Interviewer: The target is a zinc metalloprotease from Actinomycetota, possibly one domain of it: MAVRMSPQRFEELVSDALDEIPVELAKAIDNVVVLVEARHPDEPDLLGLYEGIALTERDTTYFGSLPDTITIYRDALLDVCDSEADVVDEVTVTVIHEVAHHFGIDDERLHELGWA

The starting design is an 81-residue minibinder: SIYEQVKNIKNEEDLLKLLEEVKKSEDAVQKMIWIVEVLVKLGKEKSIIRKAARVFKEYIEEKGLSVVFKSQKEFLEEAAN

Modelled complex:
Amino acid sequence: MAVRMSPQRFEELVSDALDEIPVELAKAIDNVVVLVEARHPDEPDLLGLYEGIALTERDTTYFGSLPDTITIYRDALLDVCDSEADVVDEVTVTVIHEVAHHFGIDDERLHELGWA
Amino acid sequence: SIYEQVKNIKNEEDLLKLLEEVKKSEDAVQKMIWIVEVLVKLGKEKSIIRKAARVFKEYIEEKGLSVVFKSQKEFLEEAAN
């Protein structure tokens, strides 16, 4: 049966999961904004999405580039979890998976890095 | 460039004009949080930084979004105070 919780509790669990990701992964997403949204409007079962911004002008930012985003879809994720512990695990897997896809890291490489 | 526009912000009116244009962009969230960061790094007046952070918070609440990365939440909360 799908787990239920308040939006605030879900956000706490996401924040906790993000605090425990491997240091190398945390560094890779240093310039990434992590967001929670109820559900993707076109893909209601989507658990997460990494969206990059193409840098079209190399001199547009003195202080670095615009950040990318990772969105975690709360209601889709809750639909597939049975407990709060499942939520923490699934958020962690979702973030790792989205980062891996963005950087072209396949599942075998994730296993070698200890991220899988 | 958006950086030049941020650099030239002198008052709240300049800030709000920029933010209204940014809200029309598909990348509004990314641009608005970046603007807050740049305002801080440039050492702009605290009242301007505070307004930018508060406009951003109102915007994401309106869109049903939440920023959940702890360091970013803390940054935005500090900027809004």

Where do they meet?

Designer: The binder's Ser66 and Val68 form backbone hydrogen bonds with a target strand at Val36 and Val34. Nearby, binder helices cover target Val33, Leu35 and the loop residues Ile53, Phe63 and Leu66. Every structure and effect on binding here is computed, not measured.

Interviewer: What does Tyr3Trp + Leu65Phe do to the binder?

Designer: Tyr3 rests against target Tyr62 and Phe63, and Leu65 against target Glu37. The result is a large predicted loss, with no reliable binding pose. Both replacements are bulkier, so crowding is possible at either site.

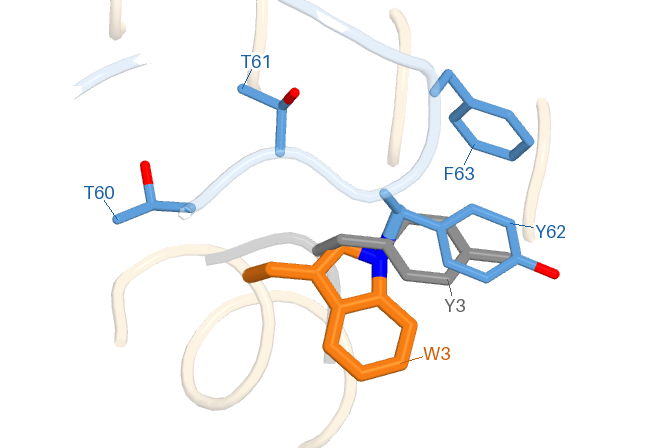
Binder Tyr3Trp, with the old side chain gray, the new one orange, and target residues, including Tyr62 and Phe63, blue. Only one of the repeated predictions is pictured each time, with dashes for its possible hydrogen bonds; a bond that most other predictions lack is treated as absent in the text.

Interviewer: And Tyr3Phe + Gln30Met?

Designer: Tyr3 meets that aromatic pair, while Gln30 sits among target Ile53, Pro67 and Thr69. Predicted affinity falls sharply, and the binder's placement becomes uncertain. Both substitutions remove polar groups, but neither can be singled out.

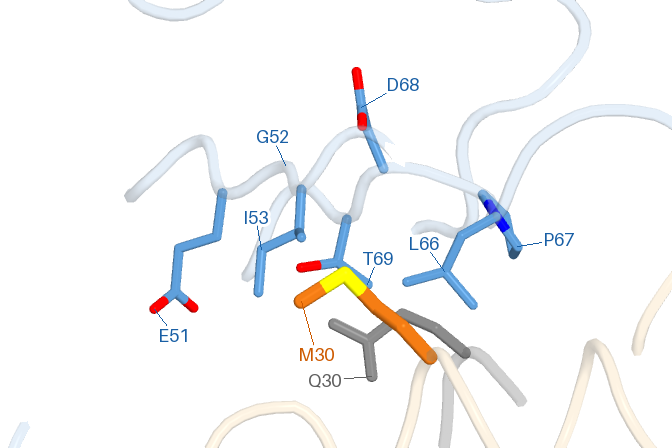
Binder Gln30Met with target Ile53, Pro67 and Thr69.

Interviewer: What about Leu65Phe + Lys70Asn?

Designer: Leu65 touches target Glu37, and Lys70 forms a salt bridge with target Asp19. This is predicted to be strongly deleterious, leaving no dependable pose. Leu65Phe recurs, which casts suspicion on the ring without isolating it.

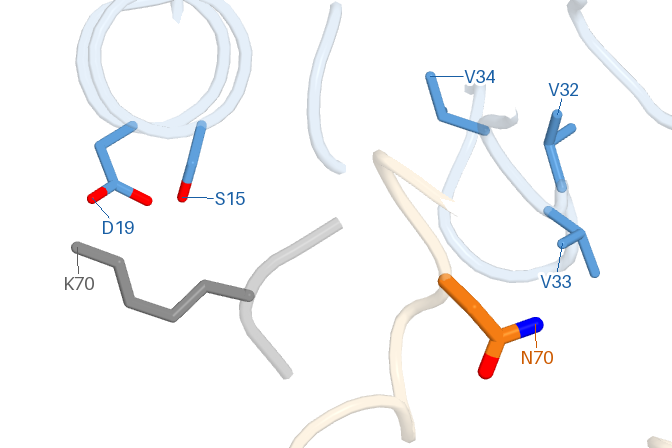
Binder Lys70Asn, overlaid on the working design's pose, with target Ser15 and Asp19.

Interviewer: How does Gln30Leu + Val68Glu fare?

Designer: Gln30 lies against target Ile53, Pro67 and Thr69, and Val68 against target Glu11, Val14, Val34 and Val36. The predicted loss is large, and the complex is unresolved. A carboxylate plausibly fits poorly among valines and beside another acid, though Gln30Leu may contribute.

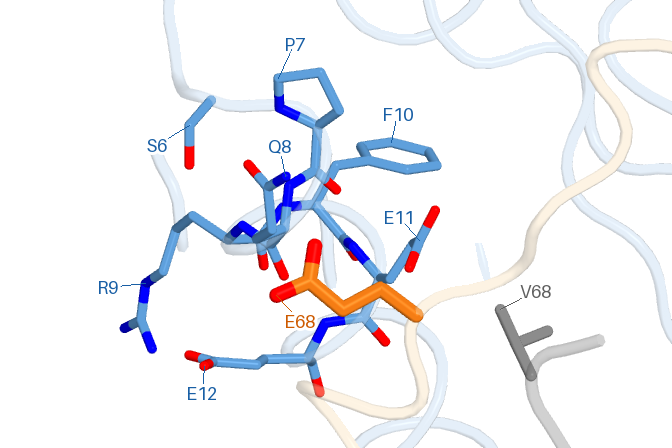
Binder Val68Glu, overlaid on the working design's pose, with target Ser6 through Glu12.

Interviewer: And Val67Asn + Val68Ile?

Designer: Val67 covers target Val33, and Val68 occupies the target's valine-lined patch. Predicted affinity drops steeply, with no trustworthy pose. Asparagine may weaken a nonpolar contact, or isoleucine may overfill the patch.

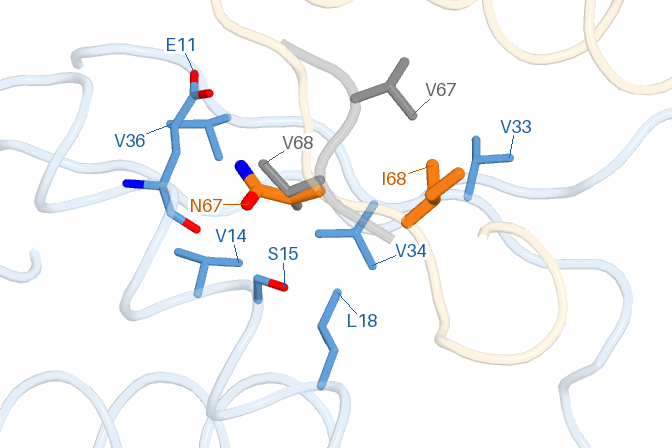
Binder Val67Asn + Val68Ile with target Val14, Val33, Val34 and Val36.

Interviewer: What happens with Asp27Asn + Val67Ile?

Designer: Both are loop residues, Asp27 touching target Ile53 and Val67 target Val33. The pair brings a predicted gain and becomes the working design. Both contacts persist, and Asn27 adds a hydrogen bond to target Glu57. Removing a negative charge near that acid may help, as may a larger nonpolar side chain over the strand.

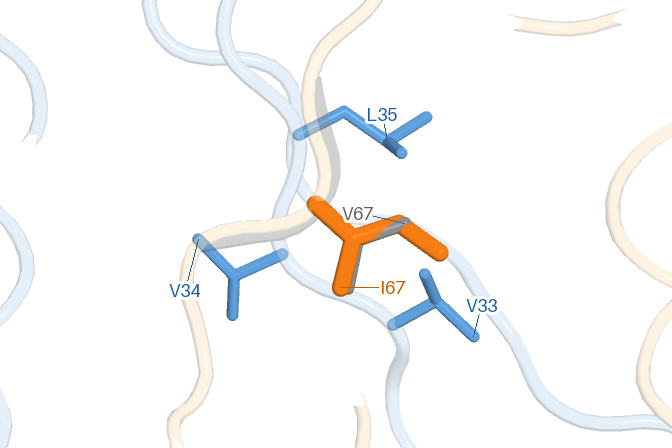
Binder Val67Ile with target Val33, Val34 and Leu35.

Interviewer: From there, Ile33Tyr + Val68Thr?

Designer: Ile33, on the binder's third helix, meets target Val33. Val68 sits in its patch, its backbone now also bonded to target Ser15. A large predicted loss follows, with no convincing arrangement. Each substitution brings a hydroxyl to a nonpolar surface, where burial could be costly.

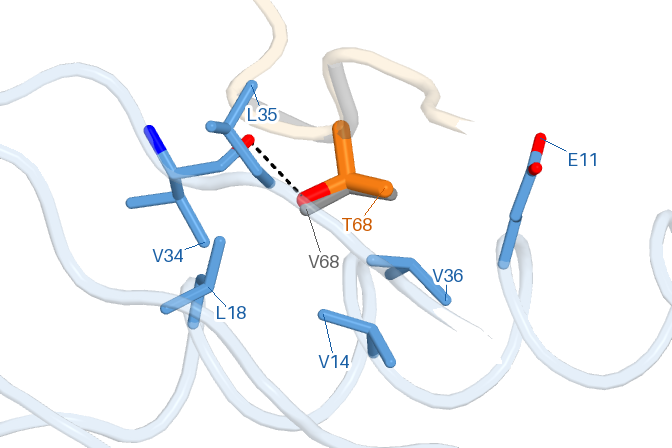
Binder Val68Thr with target Glu11, Val14, Val34 and Val36.

Interviewer: What of Leu65Ala + Lys70Arg?

Designer: Leu65 contacts target Glu37, and Lys70 now pairs with target Asp16 and Asp19. Predicted affinity falls. Ala65 keeps its contact, but Arg70 only grazes target Asp19. Binder Ser66 stops packing against target Glu11, while binder Lys63 gains a salt bridge to target Glu37. Alanine may cover too little surface, although arginine's share is unknown.

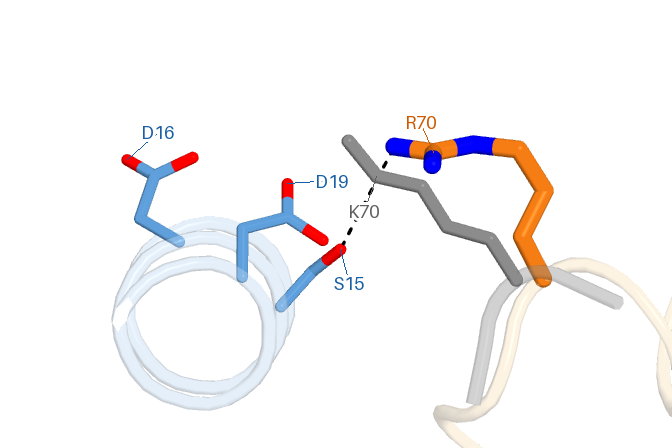
Binder Lys70Arg with target Ser15, Asp16 and Asp19.

Interviewer: And Gly64Asp + Leu65Tyr?

Designer: Binder Gly64 just brushes target Val36 and Glu37, beside Leu65's contact with the latter. The design is predicted to be strongly deleterious, and its pose is unreliable. Aspartate could repel the glutamate or restrict the loop, and tyrosine could be too bulky.

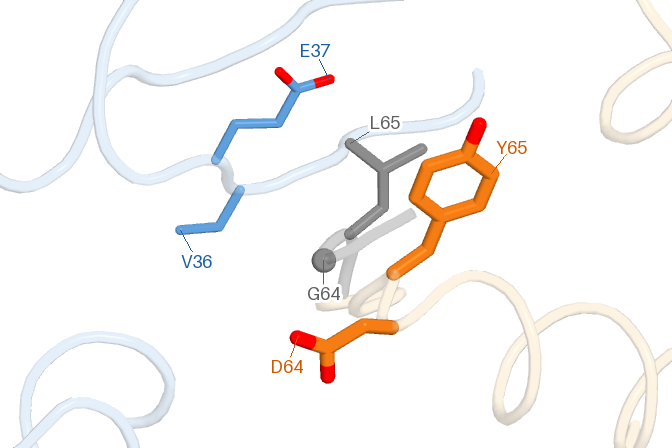
Binder Gly64Asp + Leu65Tyr with target Val36 and Glu37.

Interviewer: How about Tyr3Ala + Val29Ile?

Designer: Tyr3 spans target Tyr62 and Phe63, and Val29 meets target Leu35. This gives a predicted loss. Of that aromatic pair, Ala3 reaches only Phe63, and Ile29 scarcely meets the leucine. Binder Trp34 gains contacts with target Phe63 and Gly64, while binder Lys41 trades packing against target Phe63 for a hydrogen bond to its backbone. Thinner packing at the substituted sites may outweigh those additions.

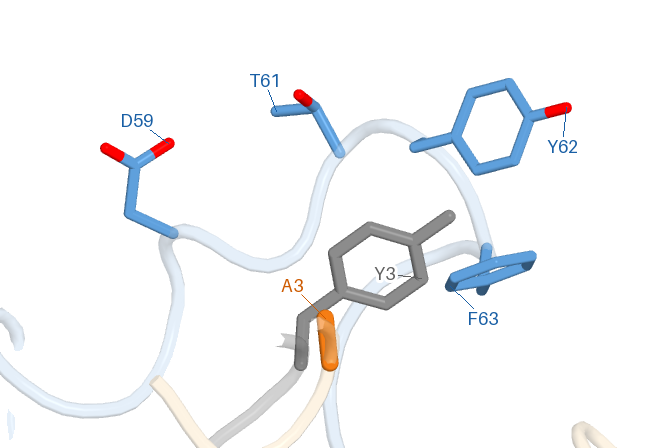
Binder Tyr3Ala with target Tyr62 and Phe63.

Interviewer: What does Ser66Val + Val68Thr give?

Designer: Both original residues pair with the target strand, and Ser66 also hydrogen-bonds to target Glu11. Predicted affinity falls a long way, without a credible pose. The substitutions remove a hydroxyl beside an acid and add one among valines, so either could be mismatched.

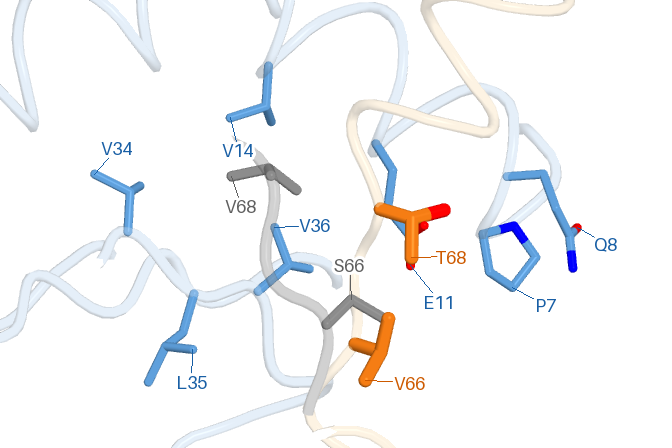
Binder Ser66Val + Val68Thr, overlaid on the working design's pose, with target Glu11, Val34 and Val36.

Interviewer: And Ser66Met + Phe69Ile?

Designer: Ser66 bonds to target Glu11, while Phe69 lies against target Leu18 and Ile29. The pair is predicted to be deleterious. Met66 keeps the strand pairing and touches target Pro7 and Glu11, but loses the hydrogen bond to the acid. Ile69 shifts to target Val34, and among other rearrangements binder Ile67 leaves target Val33. The whole segment may sit less snugly.

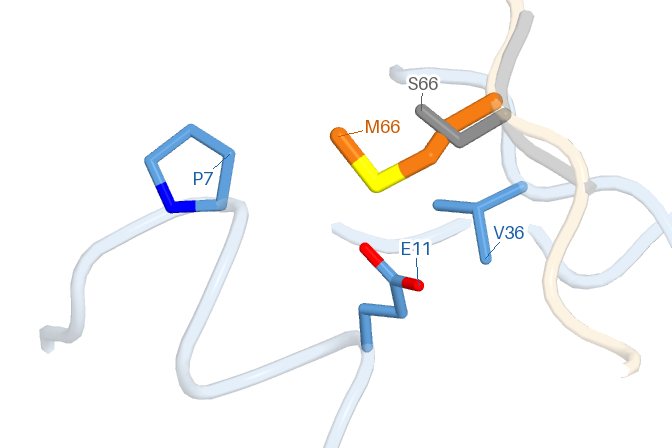
Binder Ser66Met with target Pro7, Glu11 and Val36.

Interviewer: What about Lys41Glu + Leu65Val?

Designer: Lys41 leans on target Phe63, and Leu65 on target Glu37. Here there is a predicted loss. Both replacements keep those contacts, and Val65 adds target Leu35, but binder Tyr3 and Leu42 lose target Phe63. Poorer enclosure of that ring is a possible cause.

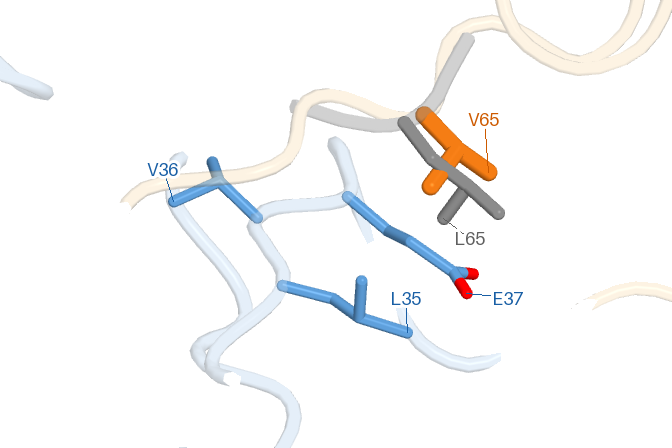
Binder Leu65Val with target Leu35, Val36 and Glu37.

Interviewer: How does Gln30Trp + Lys31Ile do?

Designer: Gln30 fits among target Ile53, Pro67 and Thr69, and Lys31 lies along target Leu66. The predicted loss is large, with no well-defined complex. Tryptophan may be too big for that space, though the lysine could also matter.

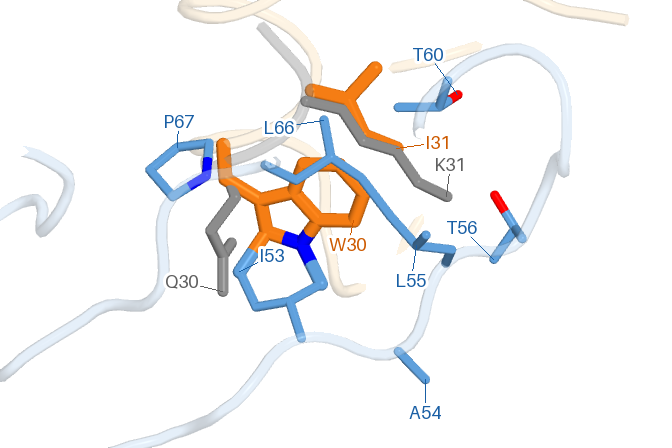
Binder Gln30Trp + Lys31Ile with target Ile53, Leu66 and Pro67.

Interviewer: And Ile33Phe + Ile67Glu?

Designer: Both isoleucines press against target Val33. Replacing them is predicted to be highly deleterious, and the placement is uncertain. A rigid ring and a charge probably cover that small nonpolar side chain less well.

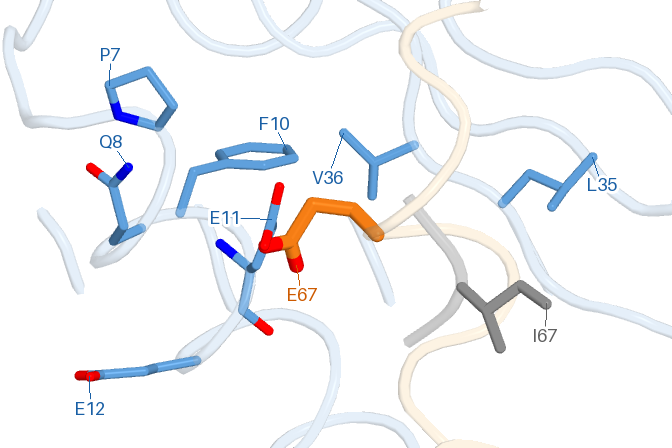
Binder Ile67Glu, overlaid on the working design's pose, with target Glu11, Leu35 and Val36.

Interviewer: What happens with Ile2Leu + Lys70Glu?

Designer: Ile2, in the first helix, has no lasting target contact, while Lys70 forms salt bridges with target Asp16 and Asp19. Predicted affinity rises sharply, making this the working design. Neither new residue contacts the target steadily. Elsewhere, binder Trp34 bonds to the backbone of target Gly64, and binder Lys73 forms a salt bridge with target Glu11, against which binder Ser66 and Val68 stop packing. The binder may settle differently, but the contacts do not readily explain the gain or say which substitution supplies it.

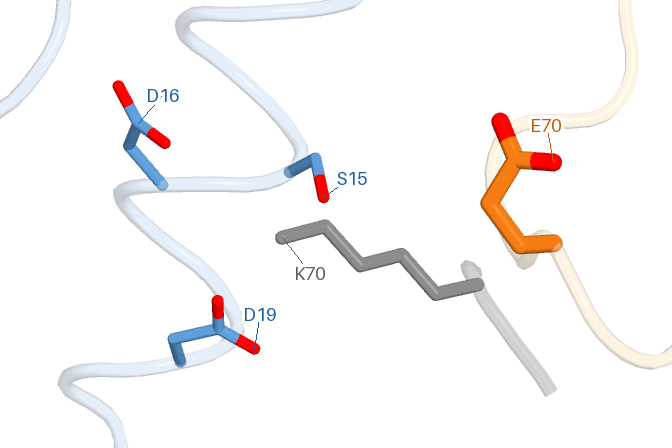
Binder Lys70Glu with target Ser15, Asp16 and Asp19.

Interviewer: And Trp34Tyr + Phe69Leu?

Designer: Trp34 has that backbone bond and covers target Leu66, while Phe69 now meets target Leu18 and Val34. Predicted affinity falls. Tyr34 touches target Ser65 and Leu66 without the hydrogen bond, and Leu69 keeps both partners. Binder Lys73 loses its salt bridge, and binder Gln72 its packing against target Val33. The larger originals may seat the interface better.

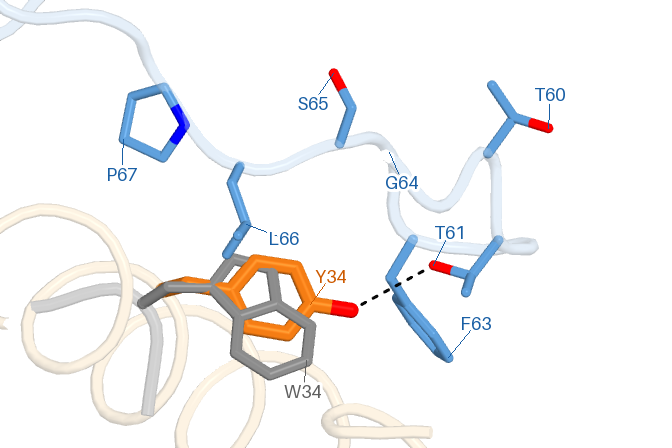
Binder Trp34Tyr with target Gly64, Ser65 and Leu66.

Interviewer: Which design ranks highest overall?

Designer: The one carrying Ile2Leu + Asp27Asn + Val67Ile + Lys70Glu, with a confidently modelled interface and a large predicted gain over the start: SLYEQVKNIKNEEDLLKLLEEVKKSENAVQKMIWIVEVLVKLGKEKSIIRKAARVFKEYIEEKGLSIVFESQKEFLEEAAN

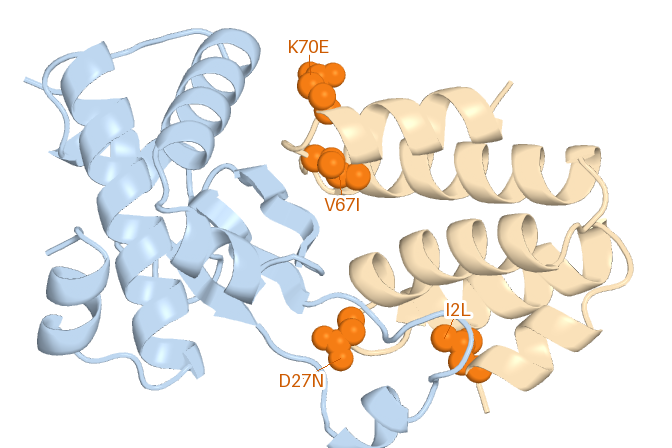
The final complex, with the target pale blue, the binder pale orange, and side chains that differ from the start as orange spheres.

Interviewer: What does this target want from a binder?

Designer: The predictions favor backbone pairing with its strand through binder Ser66 and Val68, with serine's hydroxyl near target Glu11 and valine in the nonpolar patch. Around these, they favor aliphatic side chains at binder positions 33, 65 and 67, and phenylalanine at 69. For the target's loops, they prefer binder Asn27, Gln30 and Trp34, with Tyr3, Lys41 and Leu42 surrounding target Phe63. Salt bridges from binder position 70 appear dispensable.

They disfavor designs that replace binder Val68, put polar side chains at 67, or put aromatic rings at 30, 33 or 65. Because the substitutions come in pairs, each preference for a single position remains an inference.